Q: The target is a cupin domain-containing protein from Mesorhizobium: MAEDVKNLTVESGTTLSYRNHPLCDVNDHVVRMSVMTEAFYWHLHPDSDEVFMGIEGRLAIDLEHTTVELGPNDLYCVKKGMAHRTRPLTERSVNLTLERAIMETIRIESPTPG

The starting design is a 91-residue minibinder: MNLENYPSPDMTPEDRAEFERALQEARRNPARAAAIAEGFVRRNIANIAERTRTRSGREHRRALSYARLYGKSQINAVLFYAKHGRVPEGQ

Co-folded model of the target and the binder:
């Protein structure tokens, strides 16, 4: 079955404060889109890396000891086992991710106070 | 538990309730979680196909493409829920 061409501007249309949905499969991996207006909670994936690709606005990825910022055309890979959370730095942010289609997610408290 | 990101575009509230029942059934019977998940997805795709038959061919095919794509996430969620009592939640 041939895949449709997907327009990322169209796919980012939502009224939800957080929208995360799949865009396409790539073998045993999936490309997903996140549209965010609020922070997401701390978590980690013990069995999958997660590539982030900025599309619209700016996104912060908080890690244990640092924060990385992604704007449009920026790419960053969170390695398996790394505690992280995401939050928009603009009113809203849009990013893609690439990760295993089946992966564990472990919600955690903030990894380091202060 | 936040399930708002699992329904595909053409799922109804009744379809969503069926998904939730599949989660609970798989939790109560983990040995059958894969069969439960695949059964739900197959039925959901069939139901969406029936409800969208009156759309243009292009719109009908698009609806089915989304149902299949979200179906993989839904299978993963049922398997994960059977094991952990919660669904995977984003990035």
């Amino acid at each position: 079955m041939a895949e449709d061409v997907k327009n990322l501007t169209v796919e980012s249309g939502t009224t939800l404060s957080y929208r995360n949905h799949p865009l396409c499969d790539v073998n045993d991996h999936v490309v997903r889109m996140s549209v965010m207006t609020e922070a997401f909670y701390w978590h980690l994936h013990p069995d999958s890396d997660e590539v982030f690709m900025g599309i619209e606005g700016r996104l912060a990825i908080d890690l244990e000891h640092t924060t990385v910022e992604l704007g449009p055309n920026d790419l960053y890979c969170v390695k398996k086992g790394m505690a992280h959370r995401t939050r928009p730095l603009t009113e809203r942010s849009v990013n893609l991710t690439l990760e295993r289609a089946i992966m564990e997610t472990i919600r955690i408290e903030s990894p380091t106070p202060g | 538990m936040n399930l708002e990101n699992y329904p595909s575009p053409d799922m109804t509230p009744e379809d969503r309730a069926e998904f939730e029942r599949a989660l609970q059934e798989a939790r109560r019977n983990p040995a059958r979680a894969a069969a439960i998940a695949e059964g739900f997805v197959r039925r959901n795709i069939a139901n969406i196909a029936e409800r969208t038959r009156t759309r243009s061919g292009r719109e009908h095919r698009r609806a089915l493409s989304y149902a299949r794509l979200y179906g993989k996430s839904q299978i993963n969620a049922v398997l994960f829920y059977a094991k952990h009592g919660r669904v995977p939640e984003g990035q």

How does it sit on the target?

A: Mainly through its third helix. There, Leu69 and Tyr70 cover the target's strand from His21 to Cys24, and Asn76 rests on target Ile102. Binder Arg62, Lys72 and Lys83 form salt bridges with target Asp4, Asp25 and Glu104, while binder Tyr66 and Ser73 hydrogen-bond to target Glu11 and Arg32. The binder's loops add contacts through Asn5, Glu89 and Gln91. All structures and outcomes here are computed predictions, with no binding measurements behind them.

Q: With that design as the parent, is N47R/Y66D likely to harm binding?

A: Yes, it is predicted to be harmful. Binder Asn47 has no stable contact, but Tyr66 bonds to target Glu11, which an aspartate would probably repel. The mutant cannot be placed reliably, and neither mutation is isolated.

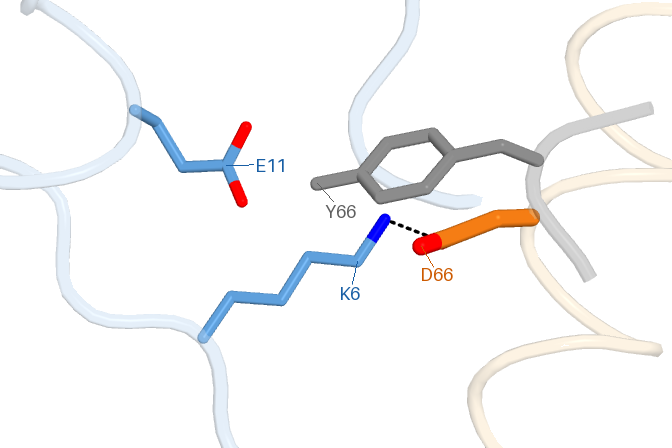
Y66D with target Lys6 and Glu11; the old side chain is gray, the new one orange and the target's residues blue. Here and below, any dashes link polar atoms that lie close in one sampled model; the text counts only contacts that most of the models share.

Q: Should N76R/F80Y go into the affinity-maturation round?

A: Optional; predicted binding seems unaffected. Binder Arg76 keeps target Ile102 and bonds to the Ala101 backbone, while binder Tyr80 finds no lasting partner. Losses elsewhere, including the salt bridge to target Glu104, may offset the gains.

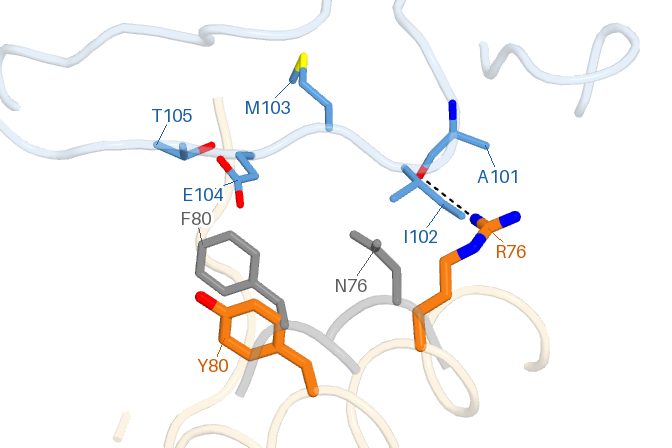
N76R/F80Y with target residues Ala101 to Thr105.

Q: Would N5K/L69Y bind any differently from the parent?

A: Yes, far more weakly in the prediction, with no dependable pose. In the parent, Asn5 bonds to the backbone of target Asn20, and Leu69 fits against target Pro22, Leu23 and Cys24. Larger side chains may not fit one or both sites.

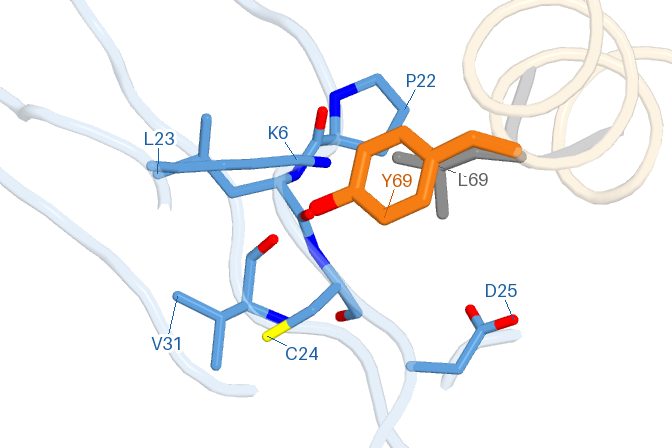
L69Y, overlaid on the parent's pose, with target Lys6, Pro22 to Asp25 and Val31.

Q: Does K72R/Q91M improve binding, or is it a liability?

A: Neither; it is modelled as neutral. Binder Arg72 preserves the positive charge and the bridge to target Asp25. Met91 gives up the glutamine's side-chain hydrogen bonds, but its backbone still bonds to target His43 and His84, suggesting that glutamine is dispensable.

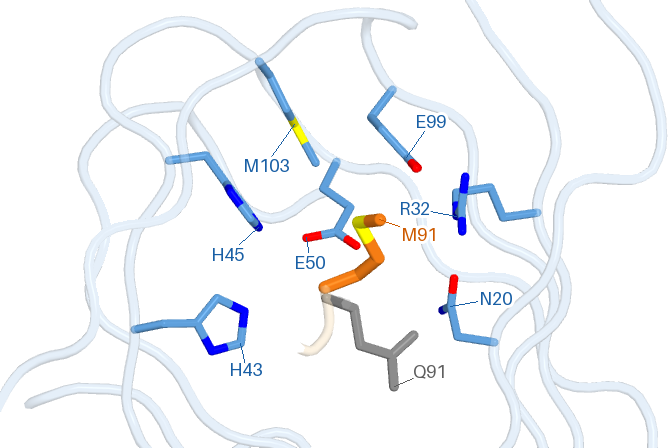
Q91M with target residues including Arg32, His43 and His45.

Q: Is R62S/S73P an upgrade or a downgrade?

A: A predicted downgrade, with an uncertain pose. It removes the side chains that engage target Asp4 and Arg32, and proline may also distort the binder's third helix.

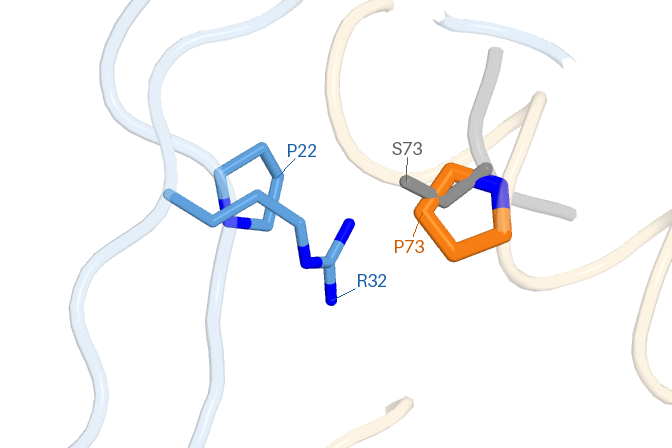
S73P with target Pro22 and Arg32.

Q: Is F80D/K83H likely to hurt binding?

A: Yes, severe harm is expected, and no clear pose emerges. Binder Phe80 only grazes target Thr105, but Lys83 pairs with target Glu104. Replacing that positive charge while adding an acid nearby plausibly turns attraction into repulsion.

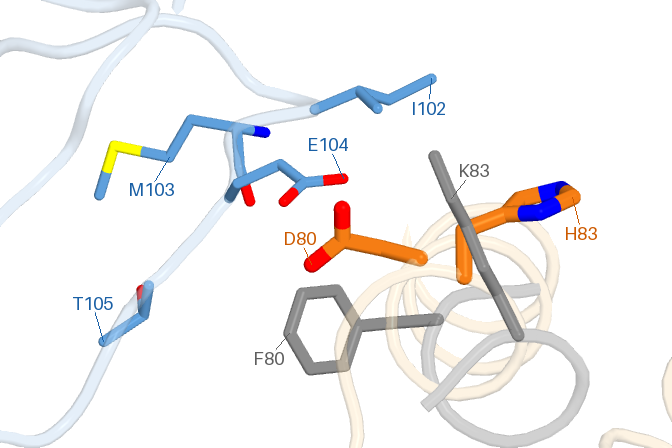
F80D/K83H, overlaid on the parent's pose, with target Ile102 to Thr105.

Q: Does T54S/F80A belong in affinity maturation?

A: Yes; it seems to boost predicted binding greatly, and becomes the parent. Neither new residue holds a contact. Elsewhere, binder Ile75 now meets target Ile102, and binder Asn5 and Asn76 gain bonds to the target backbone at Tyr18 and Ala101, although binder Gln91 loses some contacts. Shedding the bulky phenylalanine may let the helix settle, but its effect cannot be separated from that of T54S.

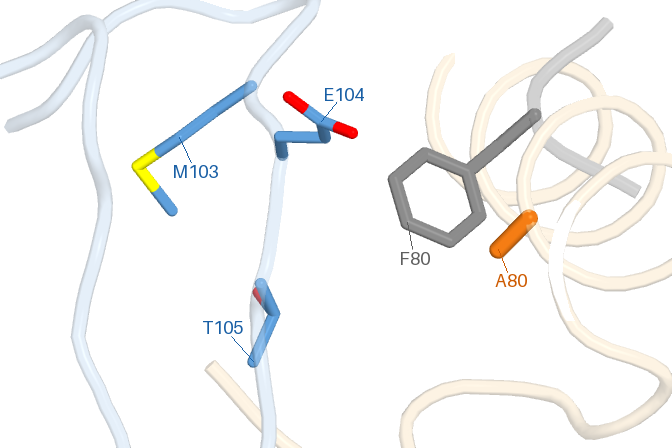
F80A with target Met103, Glu104 and Thr105.

Q: Would P7Y/E20R change how the parent binds?

A: Yes, it is predicted to bind more strongly, and both mutations are carried forward. Neither position engages the target steadily before or after, so the contacts do not explain the gain.

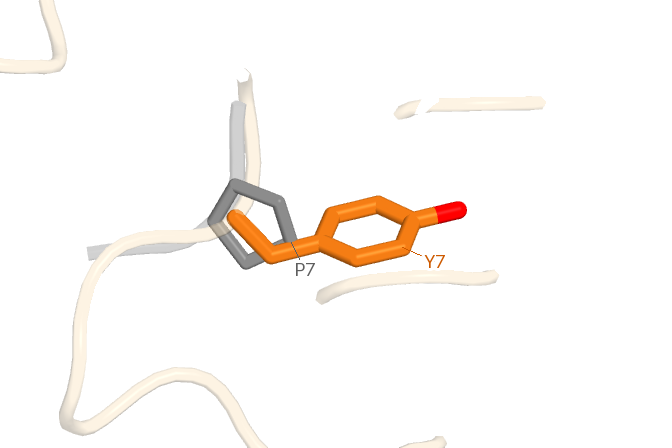
P7Y, with no target residue near enough to draw.

Q: Is N5Q/Y70A an improvement or a liability?

A: A major liability in the prediction, leaving no reliable pose. Alanine removes the ring that lies against target His21 and Pro22. Glutamine keeps the amide of binder Asn5, but its extra length may misalign the bonds to the target backbone at Tyr18 and Asn20.

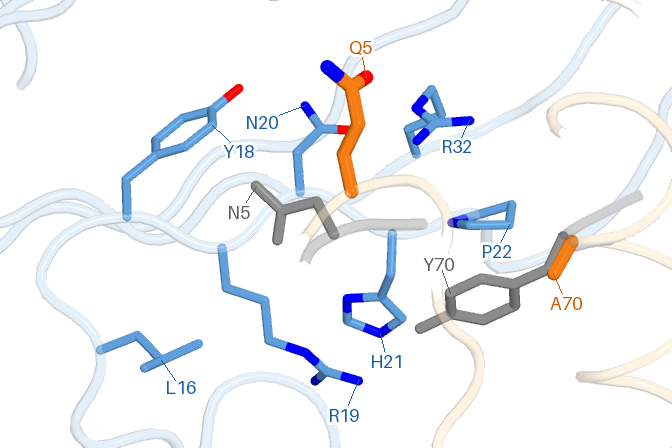
N5Q/Y70A with target residues including Tyr18 to Pro22.

Q: For binding, is Y70S/E89V a step up or down?

A: A large computed step down. Binder Ser70 only brushes target Pro22, and the backbone bond from binder position 89 moves from target Tyr41 to Thr105. Both mutants lacking Tyr70 fare badly, which suggests its ring matters, though each carries a second mutation.

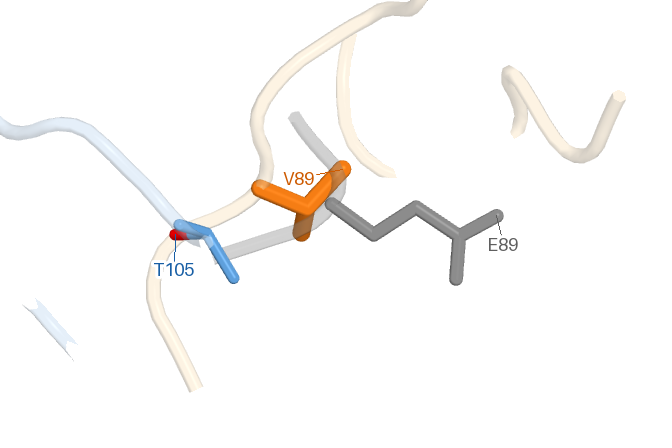
E89V with target Thr105, the parent overlaid on the mutant's pose.

Q: Is R68L/E89Y likely to be harmful?

A: No, it is predicted to be beneficial, and becomes the parent. Where binder Glu89 offers a backbone bond to target Tyr41, Tyr89 nestles among target Tyr18, Asn20, Arg32 and Phe40, and binder Pro88 takes over that bond. Leu68 reaches target Met1, whereas the arginine has no regular partner. Either addition could help by burying more surface.

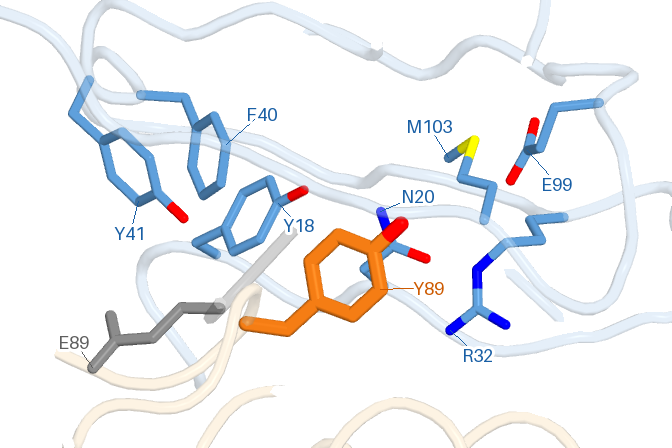
E89Y with target residues including Tyr18, Asn20, Arg32 and Phe40.

Q: Should N76L/Y89T go into the maturation round?

A: No; it seems to undermine predicted binding badly. Binder Leu76 still touches target Ile102 but has no amide to bond with the target backbone at Ala101 and Met103. Thr89 keeps target Phe40 and bonds to Tyr41, yet loses the ring's other partners.

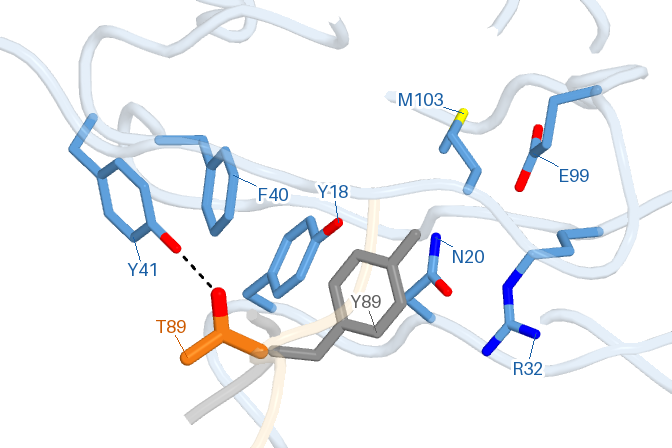
Y89T with target residues including Tyr18, Phe40 and Tyr41.

Q: Would R58E/V87L bind differently from the parent?

A: Yes, much more weakly, as modelled. Binder Arg58 only skims target Asp4, and Glu58 loses even that; binder position 87 grazes target Tyr41 either way. Charge repulsion is possible, and binder Asn5, Leu69 and Pro88 lose contacts, but the local changes hardly explain so large a drop.

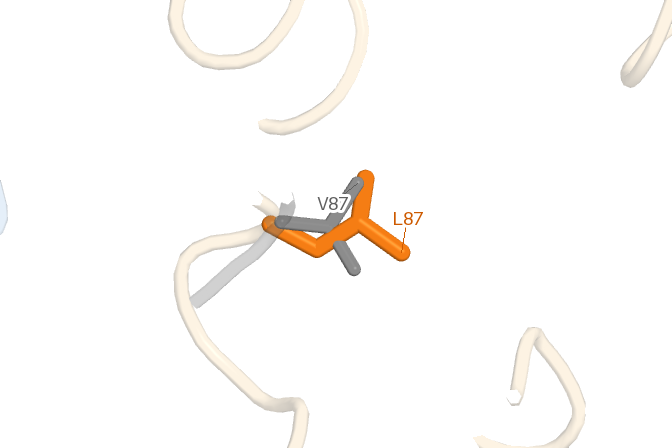
V87L, with no target residue near enough to draw.

Q: Does L64V/Q91E help binding or hinder it?

A: Neither; it is predicted to be neutral. Binder positions 64 and 68 both let go of target Met1, suggesting that this contact contributes little. Binder Gln91 has no stable contact in this parent, and the glutamate only just reaches target Arg107.

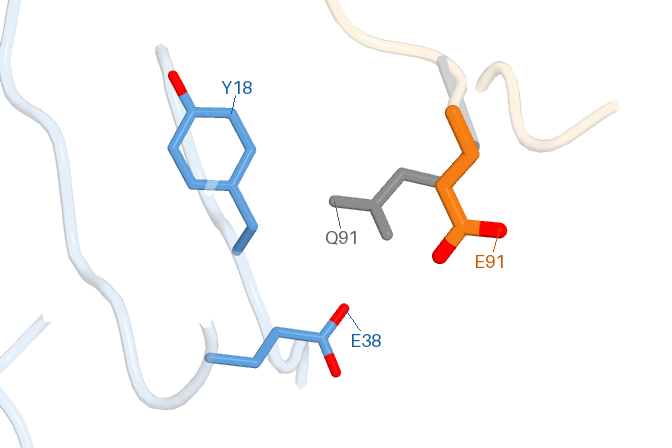
Q91E with target Tyr18 and Glu38.

Q: Is Y66Q/Y89E an upgrade or a downgrade?

A: A steep predicted downgrade. Binder Gln66 hydrogen-bonds to target Lys6, but loses the tyrosine's packing there and its bond to target Glu11. Binder Glu89 retains only target Phe40. Flexible polar side chains seem poor substitutes for one or both rings.

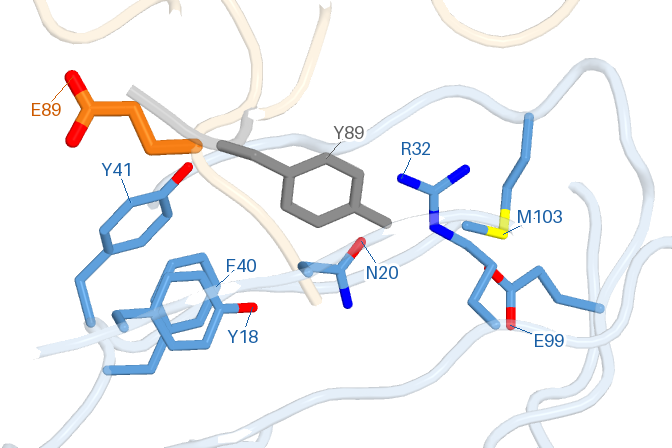
Y89E with target residues including Tyr18, Arg32 and Phe40.

Q: Is R86D/P88T likely to damage binding?

A: Yes, weaker binding is expected. Binder Asp86 loses the arginine's contact with target Arg107. Thr88 bonds to the backbone of target Thr105 but drops the bond to Tyr41. Without proline's rigidity the loop may position binder Tyr89 less well, since that ring loses target Tyr18.

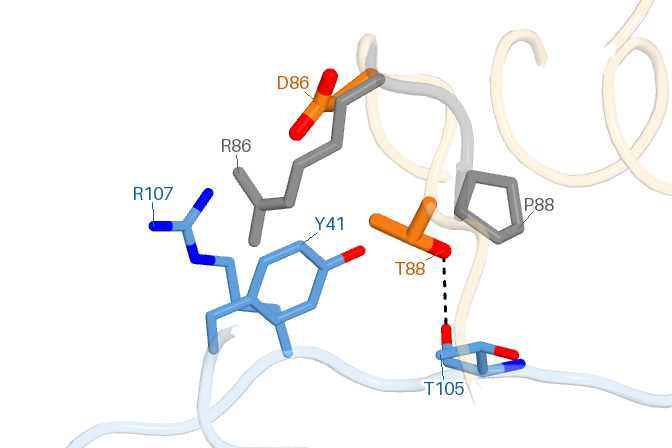
R86D/P88T with target Tyr41, Thr105 and Arg107.

Q: Should affinity maturation include N47R/Y66Q?

A: No; computed binding falls sharply. Binder position 47 makes no lasting contact either way, while Gln66 scarcely reaches target Lys6 and lacks the bond to Glu11. Losing the tyrosine is the likelier cause, as every mutant replacing it does worse, though N47R cannot be excluded.

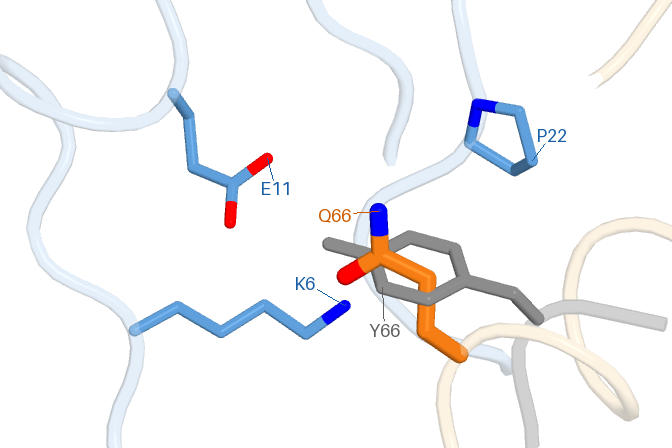
Y66Q with target Lys6, Glu11 and Pro22.

Q: Would N76K/Y89L hold the target any differently?

A: Yes, far more weakly in the prediction, and the pose shifts. Binder Lys76 keeps the bond to target Ala101 but loses Ile102 and Met103. Leu89 touches target Tyr18 and Phe40 but misses Asn20 and Arg32, so hydrophobicity alone may not replace the ring. The bridge to target Glu104 also disappears.

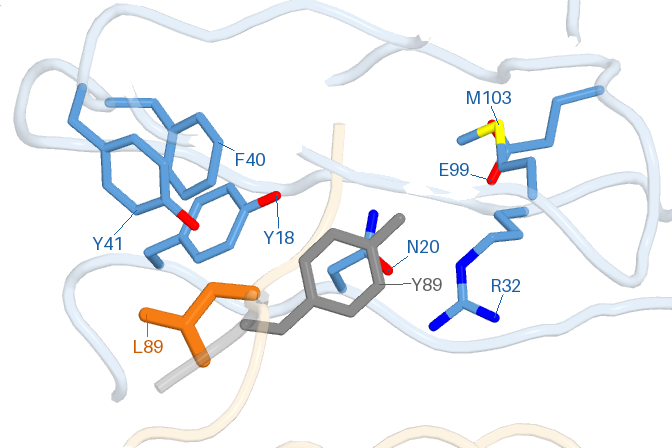
Y89L with target residues including Tyr18, Asn20, Arg32 and Phe40.

Q: Does E4I/R62H improve binding, or is it a liability?

A: Neither; predicted binding is about the same, so the parent stays. Binder position 4 rests on target Leu16 with either side chain, and position 62 remains at the fringe of target Asp4. Both sites appear tolerant.

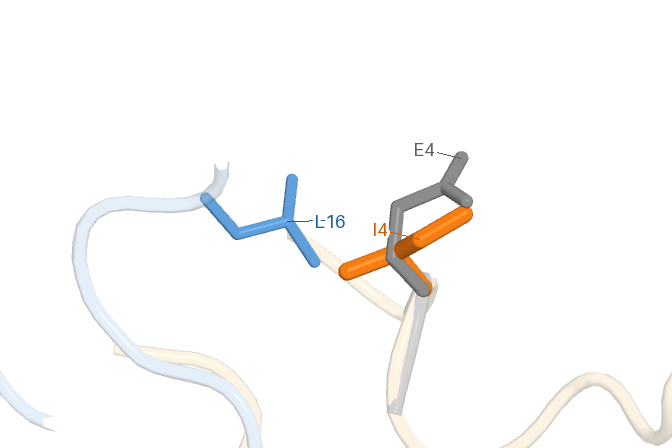
E4I with target Leu16.

Q: Which design comes out best overall?

A: The one carrying P7Y/E20R/T54S/R68L/F80A/E89Y, which has a confidently modelled interface and is predicted to bind far better than the start: MNLENYYSPDMTPEDRAEFRRALQEARRNPARAAAIAEGFVRRNIANIAERTRSRSGREHRRALSYALLYGKSQINAVLAYAKHGRVPYGQ

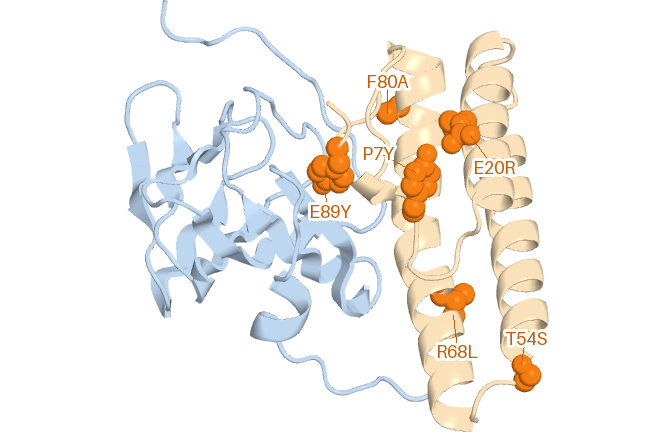
The final complex, with the target pale blue, the binder pale orange and side chains that differ from the start as orange spheres.

Q: What does this target want from a binder?

A: The predictions favor a helix combining close packing with matched charges. On the binder, that means tyrosine at 66 for target Lys6 and Glu11, leucine at 69 and an aromatic ring at 70 for the strand around target Pro22, and positive charges at 72 and 83 for target Asp25 and Glu104. Binder Ser73 offers a hydroxyl to target Arg32, Ile75 covers target Ile102, and the short amide of Asn76 bonds to the neighboring target backbone. A small alanine at binder position 80 accompanies the largest gain.

In the binder's loops, they favor Asn5 against the target backbone and Tyr89 among target Tyr18, Asn20, Arg32 and Phe40, supported by Arg86 and Pro88. Binder positions 4, 64 and 91 look more forgiving.

They disfavor replacing the binder's interface tyrosines with smaller or nonaromatic residues, enlarging Asn5 or Leu69, putting proline within the third helix, and placing acids at 58, 80 or 86. Because the mutations come in pairs, each preference at a single position remains an inference.